Client: Which surface of the target, a DUF4178 domain-containing protein from Alteromonadales, does this 70-residue minibinder cover?

Target: MIHRPHGWVILKFTNEDDVFFKIFGSWRGGYLDGDSWRFSSGSNEPPVLSDCGRYWIWHQESGSCYHLPVKGEDGYSHYTAQILGSILIQSGVNGVFIERVKLSAILE

Starting binder: RSSRRRVVRRGRPASGLWRYERFEDGSLDIIQRRPRDDSEAERRALSEMLALIIKVATNPDSEVSVRVVQ

Here is the predicted structure of the unmutated complex.
Amino acid sequence: MIHRPHGWVILKFTNEDDVFFKIFGSWRGGYLDGDSWRFSSGSNEPPVLSDCGRYWIWHQESGSCYHLPVKGEDGYSHYTAQILGSILIQSGVNGVFIERVKLSAILE
Amino acid sequence: RSSRRRVVRRGRPASGLWRYERFEDGSLDIIQRRPRDDSEAERRALSEMLALIIKVATNPDSEVSVRVVQ
């Protein structure tokens, strides 16, 4: 399955024993559908820039693949921005720290 | 993704504002009704939904999907 979100944000999850990253991908609602959003699974592999340079290709351990538009980093709708903010407010509540990071910061 | 993902639990909270399915691989699908009036019921439902989402998302192998419907 290939996911092509309109906008995306990388979240870093930290607990006592582990640090991992998930993609928060969002799609704006259209003619037939409301907005949607998704957290990815994890990956043991870094993303690879596509030949055209317009999107990152990122295979996940689940077997899903994300095509992340380069210009879509930190993009989201008004609704999904509210959801993202609500998730970040719950950082630390269950012993799991959650923060936004740039993709460039994890590629270093 | 897989056409072979098997649902192991369904939840339909009494508010009727959202529902979910948990899959054998630990993943979570949610269908949420579009919030309309910032009521206490809507705020409570969002809080419950997000708590479940974050619990599932702490598993590095799980996926979460949310669709908003009318």
């Amino acid at each position: 399955m290939i996911h092509r979100p309109h906008g995306w944000v990388i979240l870093k999850f930290t607990n006592e024993d582990d640090v991992f990253f998930k993609i928060f991908g969002s799609w704006r609602g259209g003619y037939l559908d409301g907005d949607s959003w998704r957290f990815s699974s994890g990956s043991n592999e870094p993303p690879v820039l596509s030949d055209c340079g317009r999107y990152w290709i990122w295979h996940q351990e689940s077997g899903s693949c994300y095509h992340l538009p380069v210009k879509g980093e930190d993009g989201y709708s008004h609704y999904t921005a509210q959801i993202l903010g609500s998730i970040l407010i719950q950082s630390g509540v269950n012993g799991v720290f959650i923060e936004r990071v740039k993709l460039s910061a994890i590629l270093e | 993704r897989s056409s072979r993902r098997r649902v192991v639990r369904r939840g339909r909270p009494a508010s009727g504002l959202w529902r979910y399915e948990r899959f054998e691989d630990g993943s979570l699908d949610i269908i949420q009704r579009r919030p309309r009036d910032d009521s206490e019921a809507e705020r409570r439902a969002l809080s419950e939904m997000l708590a479940l989402i974050i619990k599932v998302a702490t598993n590095p192998d799980s996926e979460v999907s949310v669709r908003v419907v009318q």

Consultant: It covers a strand edge and the neighbouring hydrophobic patch. Binder V64 and V66 pair backbones with target F39 and W37, while the binder's helix lies against target F13, F39 and I87. All structures and outcomes here come from computational prediction, not measurement. Each step is compared with the template, the best design so far.

Client: What happens to affinity with A to E at position 57 and S to K at position 62?

Consultant: Predicted affinity falls sharply. Binder A57 sits against target F13, K22 and F39, and binder S62's backbone bonds to that lysine. The variant cannot be placed reliably, so no new contacts explain the loss.

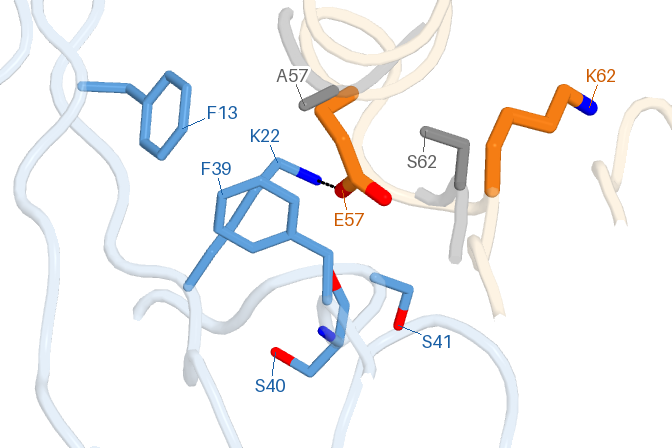
A to E at position 57 and S to K at position 62, with old side chains gray, new ones orange, and target residues including F13, K22 and F39 blue. Here and below, any dashes link polar atoms that lie close in one sampled model; some don't hold up in repeat predictions, and the text doesn't count them.

Client: Does the binder lose affinity with T to W at position 58 and S to L at position 62?

Consultant: Yes, a loss is predicted. Threonine touches target V96; tryptophan adds F13, Q90 and I98, but binder A57 loses target F13, perhaps through crowding. Position 62 keeps its backbone bond.

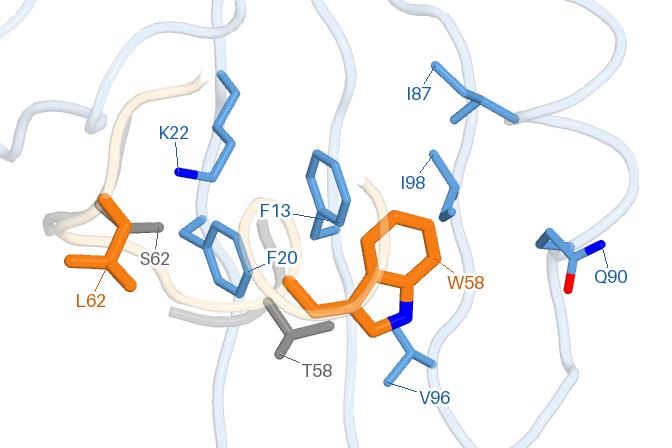
T to W at position 58 and S to L at position 62, near target F13, K22 and V96.

Client: Are E to K at position 63 and V to W at position 64 harmful or helpful?

Consultant: Very harmful, the prediction suggests, with no dependable placement. Binder E63 forms a salt bridge with target R38, and binder V64 rests on target F39. Charge reversal or added bulk could disrupt the strand pairing.

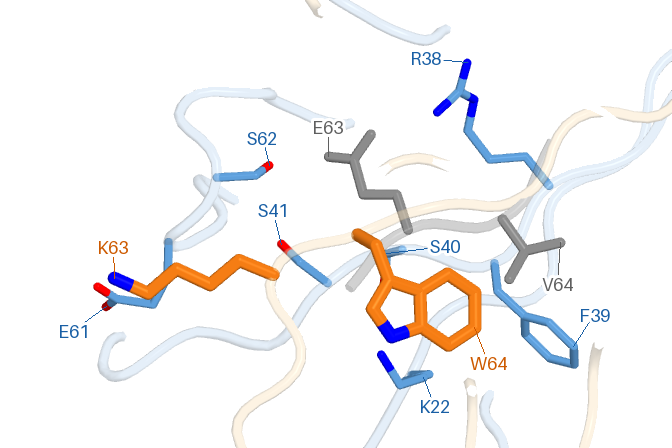
E to K at position 63 and V to W at position 64, overlaid on the earlier pose beside target R38 and F39.

Client: How does L to T at position 50 with A to Y at position 57 rank against the template?

Consultant: The template is predicted to bind far more strongly. Position 50 still touches target S86 and I87, and position 57 keeps its partners too, so the contacts leave this unexplained.

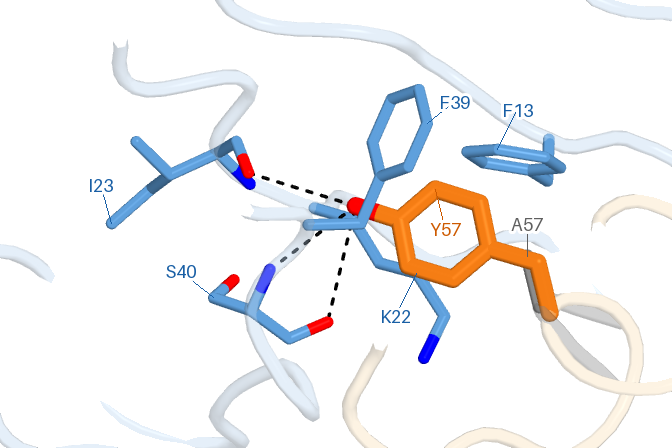
A to Y at position 57, near target F13, K22 and F39.

Client: What follows from D to G at position 61 and S to Q at position 62?

Consultant: Improvement, as modelled, and this becomes the template. Aspartate only grazes target K22 and S41, whereas glycine bonds backbone to backbone with S41, perhaps because it lets the loop bend more freely. Binder Q62 keeps the backbone bond to target K22, and binder A57 gains one.

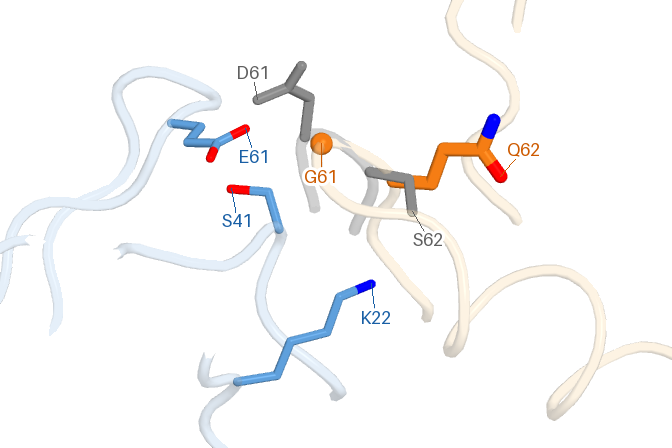
D to G at position 61 and S to Q at position 62, near target K22 and S41.

Client: Is binding better after T to A at position 58 and P to R at position 60?

Consultant: Better, yes, by prediction, and both carry forward. Alanine keeps target V96 and gains a backbone bond to N15. Arginine touches target F20, as proline does, and adds salt bridges to the acidic D18 and E61. Either substitution could be responsible.

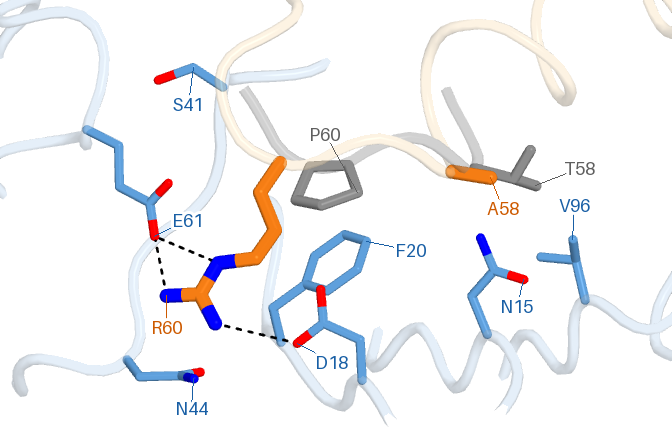
T to A at position 58 and P to R at position 60, near target N15, D18, F20 and E61.

Client: What happens with R to E at position 1 and L to M at position 50?

Consultant: Computed affinity holds steady, so the template stays. Position 1 loses only marginal contacts. Methionine, hydrophobic like leucine, keeps target S86 and adds I87.

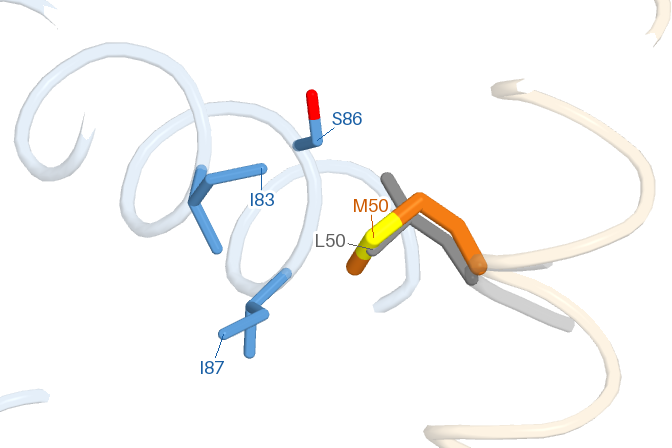
L to M at position 50, near target I83, S86 and I87.

Client: Is affinity lost with Q to A at position 62 and Q to N at position 70?

Consultant: No, predicted affinity is preserved. Position 62 holds target K22 through its backbone, which alanine also supplies. Position 70 only skims target G34 either way.

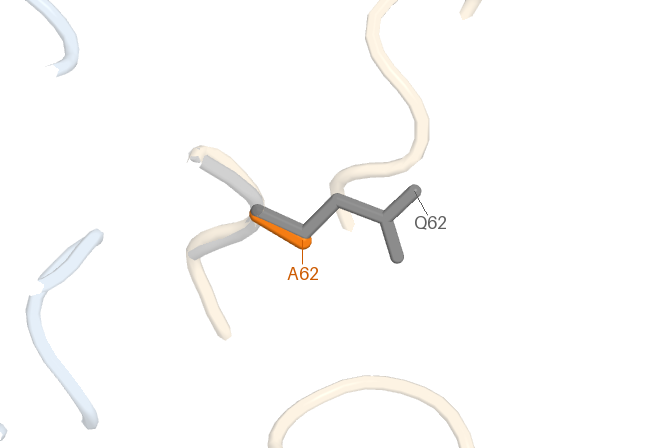
Q to A at position 62, with no target residue close enough to draw.

Client: Do R to H at position 1 and I to V at position 54 harm or help?

Consultant: Neither, as modelled. Histidine finds no stable partner, and valine keeps isoleucine's contacts with target I87 and Q90, so a slightly smaller hydrophobic group seems sufficient.

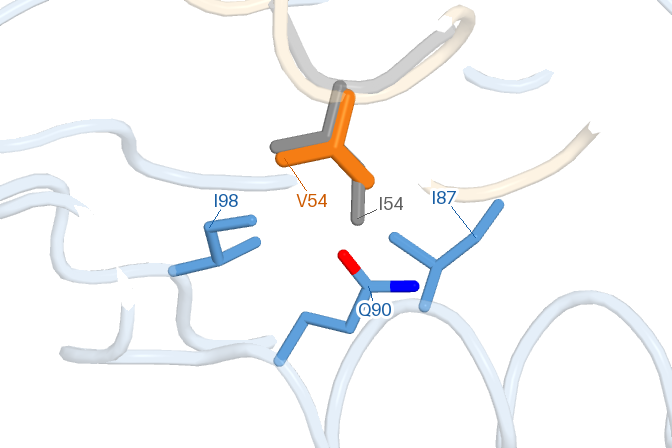
I to V at position 54, near target I87, Q90 and I98.

Client: Which binds more strongly, the template or A to P at position 57 with N to Y at position 59?

Consultant: The template, by a wide predicted margin. Position 57 loses target F13, F39 and K22, although tyrosine keeps position 59's backbone bond to K22 and adds target F20 and V96. Proline may distort the binder's helix.

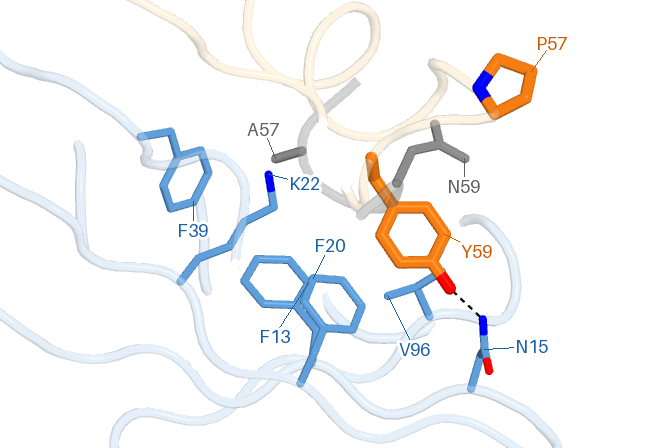
A to P at position 57 and N to Y at position 59, near target F13, F20, K22 and F39.

Client: What is the effect of A to K at position 57 and S to Q at position 65?

Consultant: None, by prediction. Lysine gives up alanine's contacts, while glutamine hydrogen-bonds to target R38, which serine hardly reaches. That and new contacts along the target's helix may compensate. The template stays.

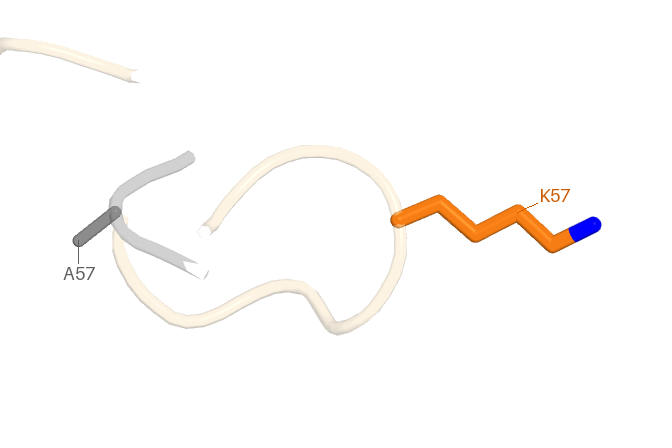
A to K at position 57, with the old binder overlaid on the new pose and no target residue close enough to draw.

Client: What do I to N at position 54 and A to D at position 57 do to affinity?

Consultant: Predicted affinity falls steeply. Position 54 loses target I87, and position 57 loses target F13. Short polar side chains probably suit this greasy patch poorly.

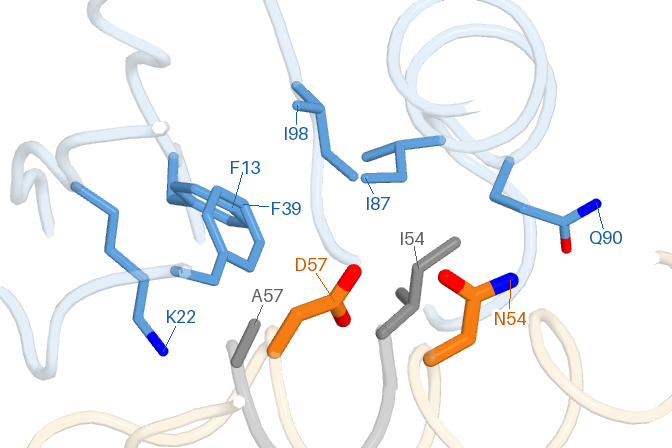
I to N at position 54 and A to D at position 57, near target F13, F39 and I87.

Client: Do S to L at position 2 and Q to V at position 62 cost affinity?

Consultant: No, it is expected to hold. Position 2 lets go of target M1, and valine retains the backbone bond to target K22, again suggesting a tolerant position.

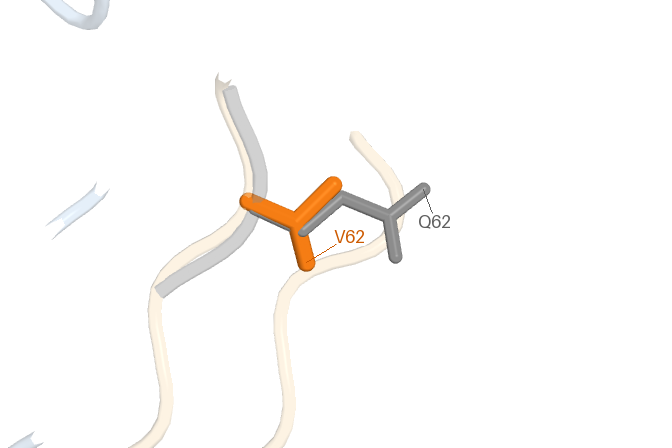
Q to V at position 62, with no target residue near enough to show.

Client: Are R to Y at position 34 and I to A at position 53 harmful or helpful?

Consultant: Helpful, the prediction says, and both enter the template. Where arginine has no lasting contact, tyrosine hydrogen-bonds to target D35 and leans on Y79, a plausible fit for a ring bearing a hydroxyl. Alanine largely withdraws from target W37 and F39, while binder L50 now reaches W37. Neither substitution is tested alone.

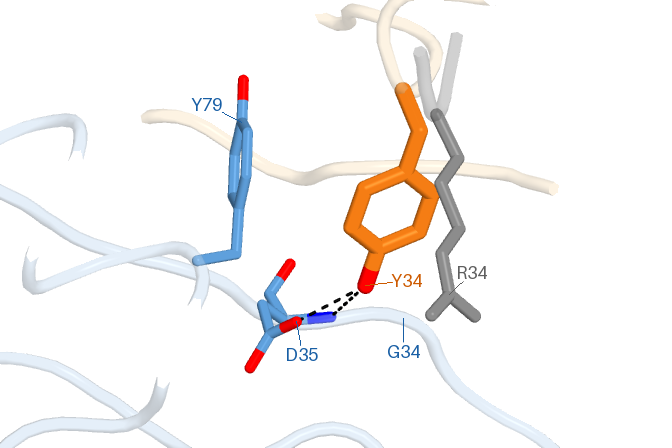
R to Y at position 34, near target G34, D35 and Y79.

Client: How does Q to R at position 32 with R to H at position 60 rank?

Consultant: The template is modelled as stronger. Position 32 loses its hydrogen bond to target Y79, and binder Y34 loses target D35 and Y79. Histidine keeps target F20 but lacks arginine's salt bridges.

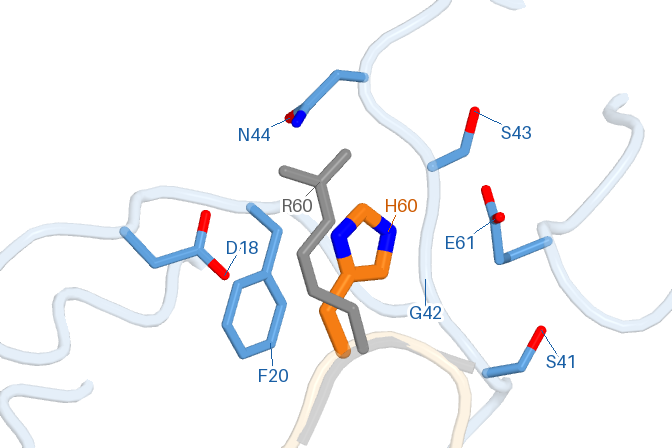
R to H at position 60, near target D18, F20 and E61.

Client: Briefly, what is the consequence of Q to A at position 32 and R to P at position 60?

Consultant: None is predicted, and the template stays. Alanine loses target Y79, and proline keeps target F20 without the salt bridges. Those lost contacts therefore look dispensable; binder Y34, which keeps its partners here, may matter more.

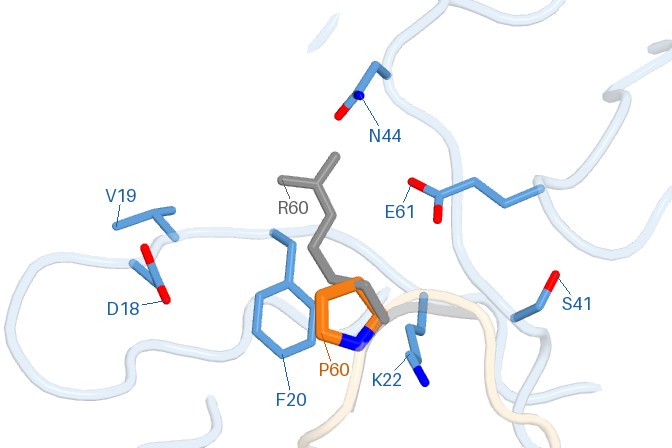
R to P at position 60, near target D18, F20 and E61.

Client: Is binding better after Q to F at position 32 and M to I at position 49?

Consultant: No, it is predicted to be worse. Isoleucine meets target W37 more fully than methionine, but phenylalanine scarcely reaches target Y79. Binder Y34 again loses its bonds to target D35, suggesting that bulk at position 32 disturbs it.

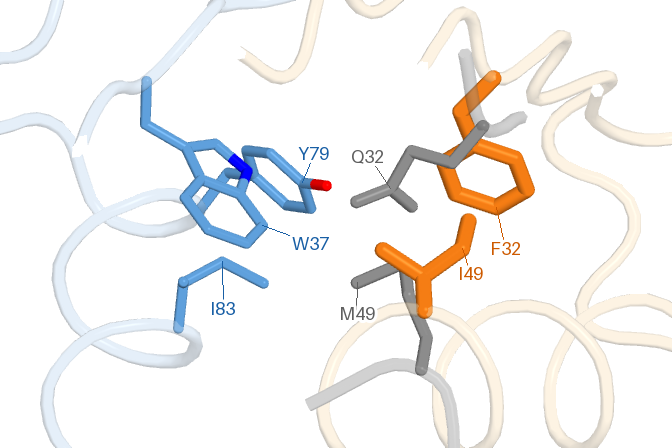
Q to F at position 32 and M to I at position 49, near target W37, Y79 and I83.

Client: Which design is best overall?

Consultant: The current template, predicted to bind far better than the start, carries Y34, A53, A58, R60, G61 and Q62: RSSRRRVVRRGRPASGLWRYERFEDGSLDIIQRYPRDDSEAERRALSEMLALAIKVAANRGQEVSVRVVQ

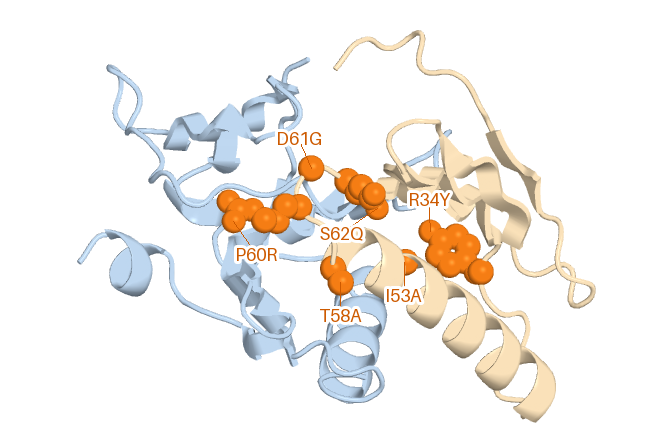
The final complex, with the target pale blue, the binder pale orange and substituted side chains as orange spheres.

Client: What does this target want from a binder?

Consultant: The predictions favor a strand with V64, V66 and V68 paired along target F39, W37 and D35, plus acidic E63 facing target R38. On the binder's helix, they favor hydrophobic side chains at 50 and 54, with alanine at 53, 57 and 58. In its loops, they favor glycine at 61 and tyrosine at 34, the latter reaching target D35 and Y79. Binder position 60 accepts arginine or proline against target F20, and position 62 tolerates variety.

Because substitutions come in pairs, the warnings are tentative. The predictions disfavor acidic residues, tyrosine or proline at 57, small polar residues at 50 and 54, tryptophan at 58 or 64, lysine at 63, and bulky replacements at 32.